Student: What is the target, and where does the binder sit on it?

Tutor: The target is HPr, a bacterial phosphocarrier protein. The site is a patch of helical surface with adjoining loops, and the binder is a helical miniprotein of 91 residues.

Student: Here is the target sequence: MYSKNVTITNPTGLHARPASQFVQTAAKFASEILLVKNGNEINAKSIMGVMAGGLSQGTEIEIRANGADEQEAVDTLAALIENGFGE

And here is the starting binder: SEEELEELSDEELIRDLGVDPGEDPREIRLLINLIRYIHEELGISTRLIAEAYRRSPEFRDRNPYEVLDNPEDFEEFLSLIEEMNREYRAQ

Co-folded model of the target and the binder:
Amino acid sequence: MYSKNVTITNPTGLHARPASQFVQTAAKFASEILLVKNGNEINAKSIMGVMAGGLSQGTEIEIRANGADEQEAVDTLAALIENGFGE
Amino acid sequence: SEEELEELSDEELIRDLGVDPGEDPREIRLLINLIRYIHEELGISTRLIAEAYRRSPEFRDRNPYEVLDNPEDFEEFLSLIEEMNREYRAQ
């Protein structure tokens, strides 16, 4: 298992298009991937889960992955969030 | 307002999206919440969102929970509703 804490930086957060990009990227990895917000676990491979999670600008989350590609998965997704989805 | 007249109730969304009433209530709730989130974030009426789903040959006969939870189908659906909304507003 591997994890990183990140803060959502883009003004609109993980809504609509950023959520789609995030989930599509997460789906490429074999690892189980969870986003943890205030102890609540969100399936990073579910559009509905991610969009319902209230992941707005300034929200701190833990990206947690467990599997063969867990480090690459977490590092890639953290970079997406840190880069702000081009916003 | 006009936006209130274009809002669909939960029951109307279930009907217009073609959701089987025997489906898992939790999945139905998540789907409805997704539709309302799209409305709130993009400013597109829930009526137009449901109409886009119902009238699209690519989507209308497929389970909307499974379709809209898939990121590639979701992206394609967003593009469709944005185009339809642009055309509606141009009238």

How do they fit together?

Tutor: Every structure and outcome here reflects how a computational model sees the interface, and none is a laboratory measurement. The target offers a hydrophobic patch of I47, M48 and M51 next to the loop residue S46, along with a stretch that includes H15, A16, R17, S20, V23 and Q24. The binder faces these with helices 3, 5 and 6. Each variant is made from the current lead, the best design so far, and compared with it.

Student: What does Y65I do in binder helix 5?

Tutor: It is predicted to stabilize the complex. The tyrosine rests against target M48, whereas the smaller isoleucine only grazes it. Less contact does not readily explain a gain, though isoleucine may fit the binder's own helices better. Y65I is carried forward.

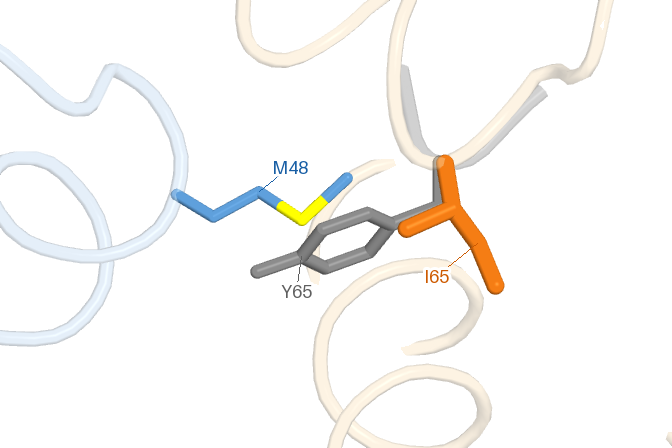
Y65I is shown with the old side chain in gray, the new one in orange and target M48 in blue. These views use one predicted model apiece and draw its polar contacts as dashes; the text goes by what most predictions agree on, which may be fewer bonds.

Student: And S79D, in helix 6?

Tutor: This variant is predicted to bind more tightly and becomes the current lead. Serine hardly reaches target R17, but aspartate forms a salt bridge with it. Binder E75 and E82 already pair with that arginine, so the gain probably comes from adding negative charge around its positive side chain.

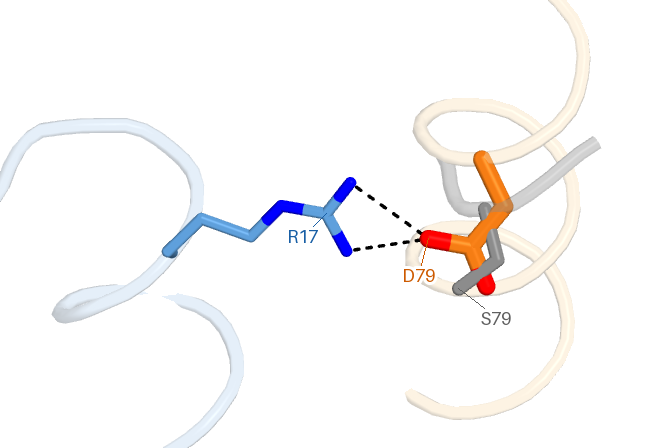
S79D is shown with target R17.

Student: What about E82W, further along that helix?

Tutor: Much weaker binding is predicted, so E82 stays. The glutamate forms a salt bridge with target R17, while with tryptophan the binder cannot be placed reliably on the target. Losing the charge and adding a bulky ring could both hurt, but there are no trustworthy new contacts to interpret.

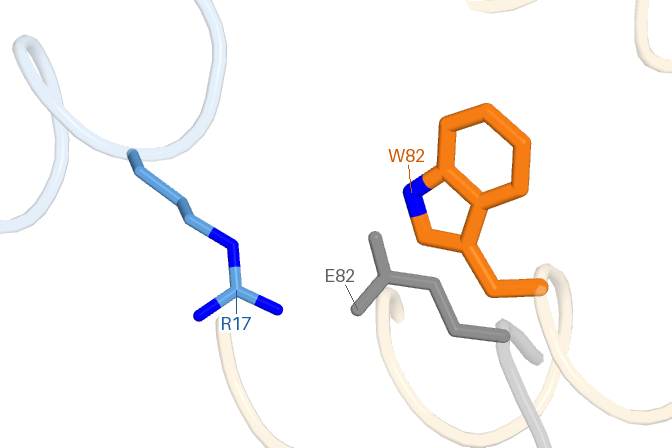
E82W is shown with target R17.

Student: How does E41N in helix 3 fare together with E75L in helix 6?

Tutor: The pair is predicted to destabilize the complex greatly and is dropped. Binder E41 lies against target H15 and A16 and hydrogen bonds to the A16 backbone, whereas asparagine keeps no consistent contact. Leucine at binder position 75 still touches target R17 and S20, but cannot make glutamate's salt bridge to the former or hydrogen bond to the latter. Nearby, binder P71, F74 and L78 lose contact with target I47, S20 and R17, respectively, although F74 gains target M51. The lost polar bonds are a likely cause, but the blame cannot be divided between the mutations.

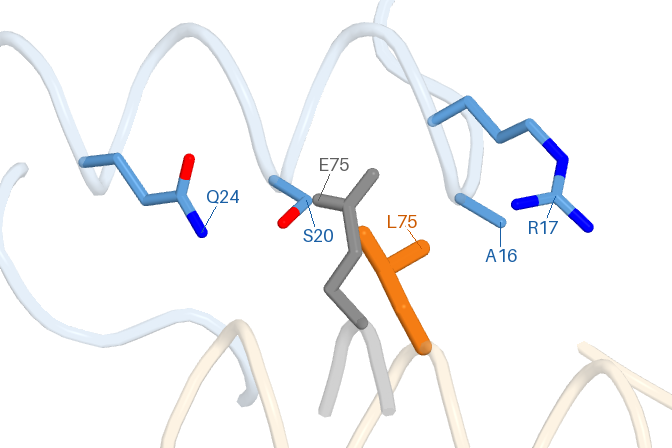
E75L is shown with target A16, R17, S20 and Q24.

Student: Suppose E75Q is combined with L30I, in helix 3?

Tutor: That variant is predicted to bind far more weakly, and neither mutation is kept. Leucine and isoleucine both contact target M48. Glutamine preserves the hydrogen bond to target S20 and meets Q24, but gives up the R17 salt bridge. The backbone of binder P71 also loses its hydrogen bond to target S20. Both replacements of E75 remove its charge, which suggests the charge matters, though neither is tested alone.

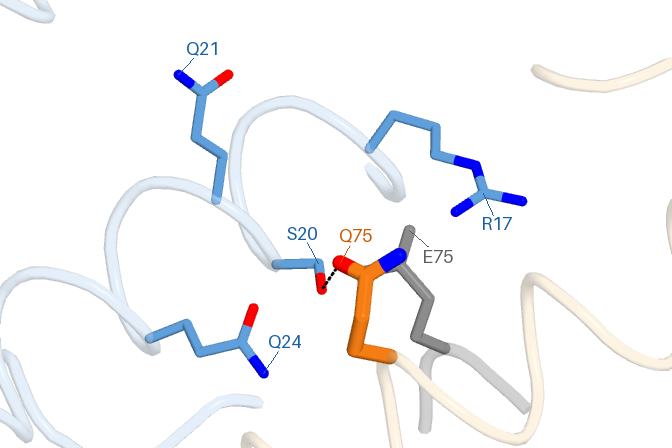
E75Q is shown with target R17, S20, Q21 and Q24.

Student: What happens with L31F in helix 3?

Tutor: The prediction is a strongly destabilized complex, so L31 remains. Either side chain sits against target M48, and binder F74 even gains a contact with target M51. The contacts leave the loss unexplained. Perhaps a rigid aromatic ring fits poorly in a space that suits leucine.

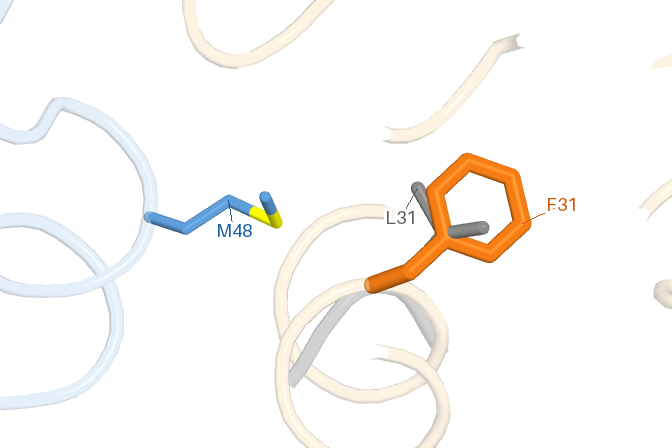
L31F is shown with target M48.

Student: And F74N, in helix 6?

Tutor: It is predicted to bind much more weakly and is set aside. Phenylalanine spans target A16, S20 and I47, linking the two sides of the site, while the small, polar asparagine reaches only I47. Binder E41 also loses its hydrogen bond to target A16, and binder P71 loses its hold on target S20 and I47. The ring seems to help seat its neighbors as well as cover the target's surface.

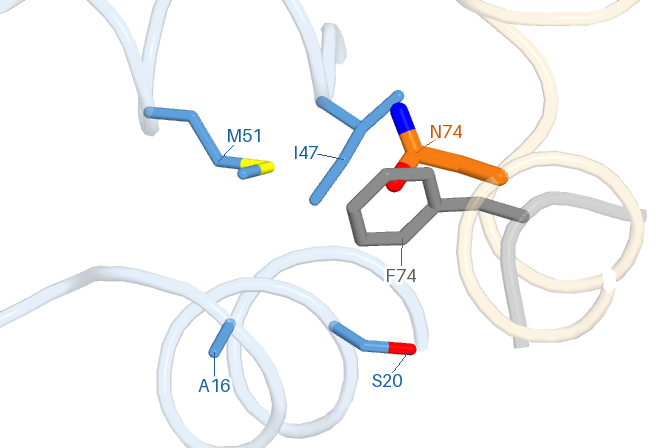
F74N is shown with target A16, S20, I47 and M51.

Student: What does N70D do, in the loop between helices 5 and 6?

Tutor: Predicted binding is essentially unchanged, and the current lead keeps N70. Asparagine and aspartate are similar in shape, and each only brushes target I47. The added charge probably has little to interact with there.

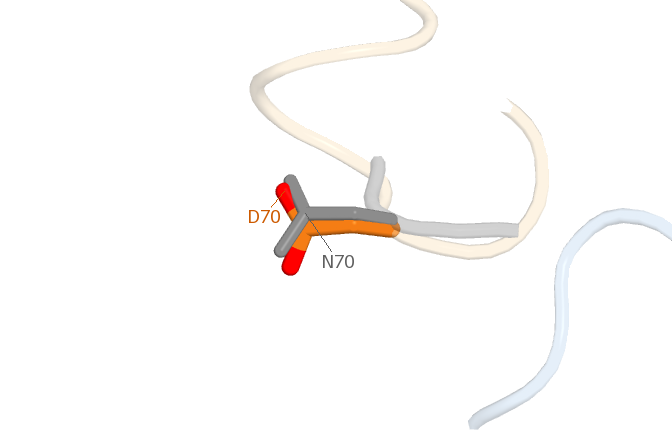
N70D is shown with no target residue close enough to be drawn.

Student: How about E41N paired with D79E?

Tutor: Together they are predicted to destabilize the complex severely, so both are discarded. Asparagine loses the hydrogen bond to the target's A16 backbone and only skims H15. Glutamate at binder position 79 retains the charge, yet the salt bridge to target R17 fades to a glancing contact. Binder P71 also loses its backbone hydrogen bond to target S20. Side-chain length may matter at both positions, but this variant cannot separate them.

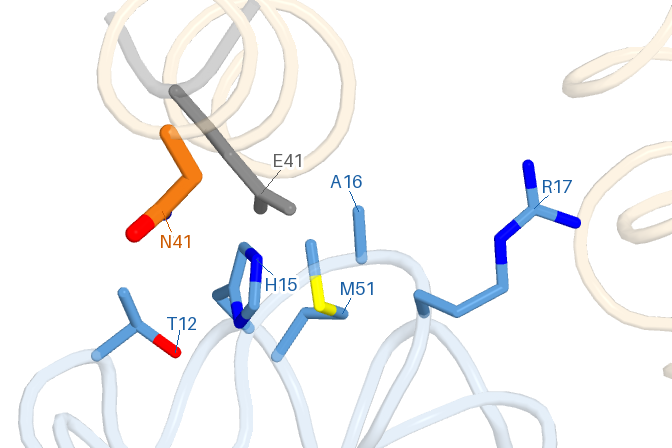
E41N is shown with target T12, H15, A16, R17 and M51.

Student: What does E41T do by itself?

Tutor: Far weaker binding is predicted, and it is not kept. Threonine makes only faint contact with target H15 and lacks glutamate's hydrogen bond to the A16 backbone. New contacts from binder F74 to target M51 and from binder E75 to target S20 do not compensate. Threonine is probably too short to do glutamate's job.

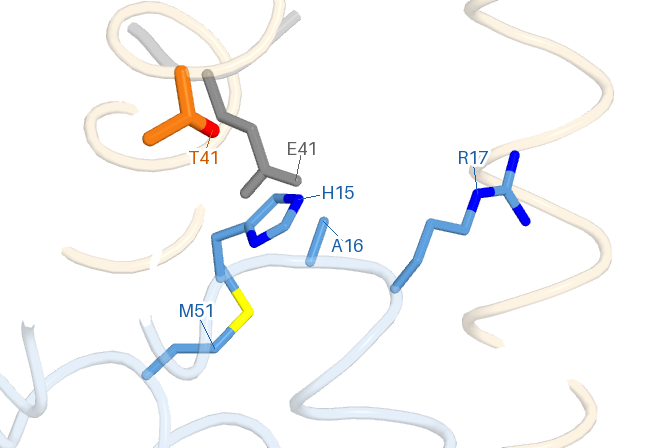
E41T is shown with target H15, A16, R17 and M51.

Student: And E41H?

Tutor: This too is predicted to destabilize the complex greatly. Histidine makes no lasting contact with the target, giving up both H15 and A16. Every replacement tried here loses the backbone hydrogen bond, suggesting that the site needs glutamate's reach and its carboxylate, a good acceptor for a backbone NH. E41 stays.

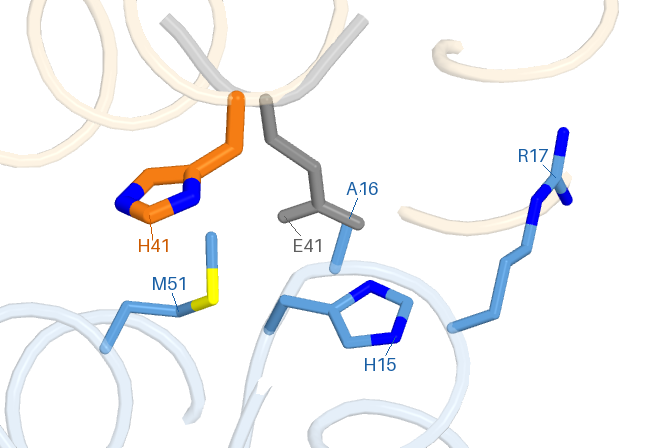
E41H is shown with target H15, A16, R17 and M51.

Student: What comes of L30S, in helix 3?

Tutor: Tighter binding is predicted, and L30S joins Y65I and S79D in the current lead. Serine touches target M48, as leucine does, so the contacts offer no clear reason. This position apparently needs no large hydrophobic group, and a small one may leave the methionine more room.

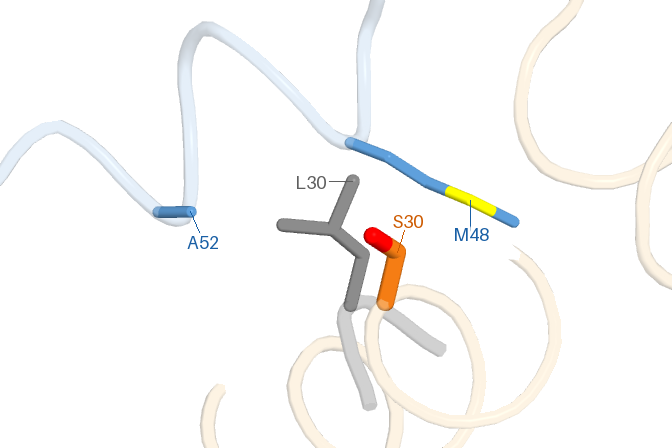
L30S is shown with target M48 and A52.

Student: What about A50P, in helix 4?

Tutor: It is predicted to bind more weakly, so alanine stays. Neither residue makes a persistent contact with the target, which points to an indirect effect. Proline lacks the backbone NH used in helical hydrogen bonding and may disturb the binder's fold.

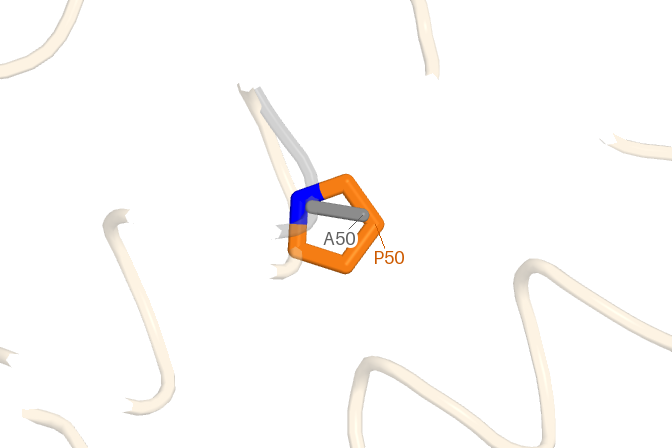
A50P is shown with no target residue near enough to be drawn.

Student: How do L68Y and D69Y fare together in helix 5?

Tutor: They are predicted to destabilize the complex sharply, and neither is carried forward. In the current lead, L68 only grazes target I47 and M48, but D69 hydrogen bonds to target S46 and to the backbone of I47 and M48. With the tyrosines, the model finds no dependable bound arrangement. Losing aspartate's bonds is a plausible cause, although crowding by either ring could contribute.

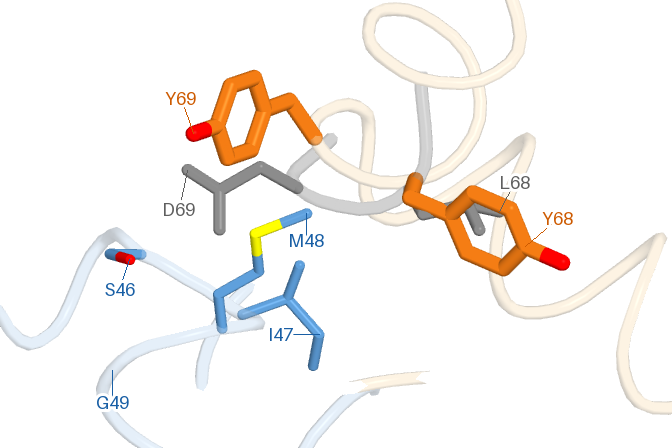
D69Y and L68Y are shown with target S46, I47, M48 and G49.

Student: And L34F, in helix 3?

Tutor: The variant is predicted to bind much more weakly, so L34 is retained. Both side chains lie against target I47, M48 and M51, and binder E41 gains a contact with target A16, so the contacts do not account for the drop. As at binder position 31, leucine's shape may suit this patch better than a broad, flat ring.

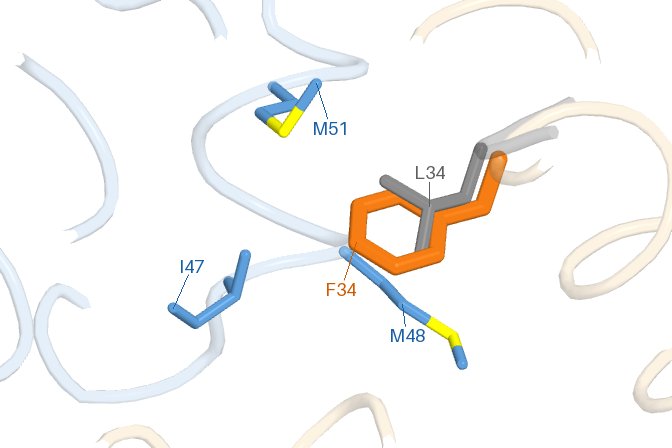
L34F is shown with target I47, M48 and M51.

Student: What happens with Y37K in helix 3 plus P71A in helix 6?

Tutor: The combination is predicted to stabilize the complex and becomes the current lead. Tyrosine contacts target M51 and A52, while lysine keeps M51, presumably through the hydrocarbon part of its side chain. Alanine preserves proline's contacts with target V23, Q24 and I47, but not its backbone hydrogen bond to S20. Meanwhile, the backbone of binder D69 gains a hydrogen bond with the backbone of target I47. That may reflect better seating, though neither mutation can be credited alone.

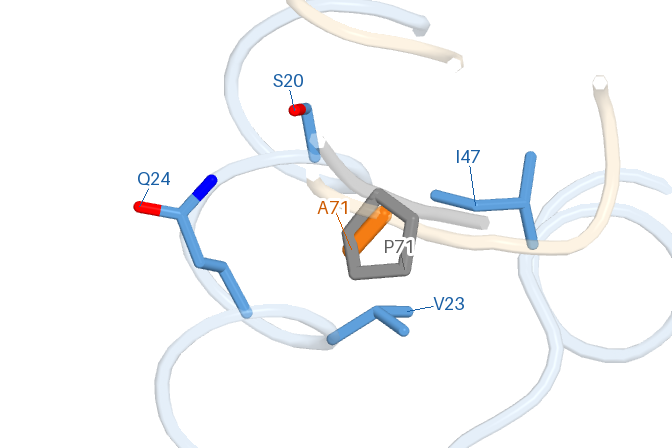
P71A is shown with target S20, V23, Q24 and I47.

Student: Which design ranks best overall?

Tutor: The one carrying L30S, Y37K, Y65I, P71A and S79D. It is predicted to bind far more tightly than the starting binder, and its interface is modelled with confidence.

Its sequence is: SEEELEELSDEELIRDLGVDPGEDPREIRSLINLIRKIHEELGISTRLIAEAYRRSPEFRDRNPIEVLDNAEDFEEFLDLIEEMNREYRAQ

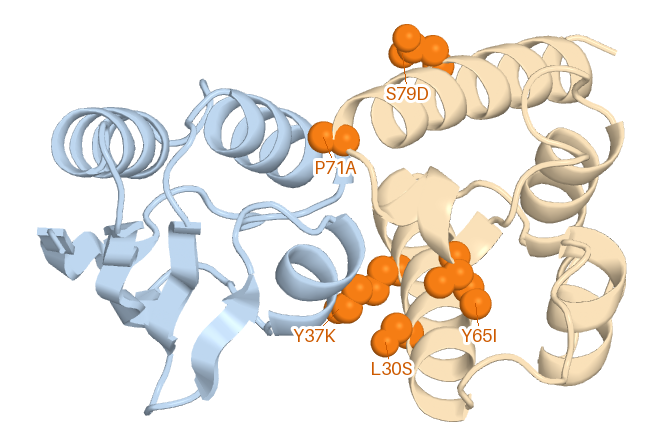
The whole final complex is shown with the target in pale blue, the binder in pale orange and the side chains that differ from the start as orange spheres.

Student: So what does this target want from a binder?

Tutor: The predictions favor a closely fitted hydrophobic center with polar anchors around it. Binder L31 and L34 cover the target patch of I47, M48 and M51, with leucine preferred over phenylalanine at both. The large hydrophobic ring of binder F74 links target I47 to A16 and S20, while binder L78, never varied, lies against target A16 and R17.

For anchors, they favor acidic side chains. Binder E41 bonds to the target's A16 backbone, binder D69 engages target S46 and the backbone of I47 and M48, and binder D79 and E82 pair with target R17. Keeping binder E75 also looks prudent, although it is not among the final design's main contacts and, like D69, is changed only alongside another mutation. Elsewhere on the binder, they favor serine at 30, isoleucine at 65, and lysine at 37 together with alanine at 71.

They argue against removing the acidic anchors, swapping the central leucines for aromatic rings, making binder position 74 small and polar, or placing proline at position 50 in helix 4.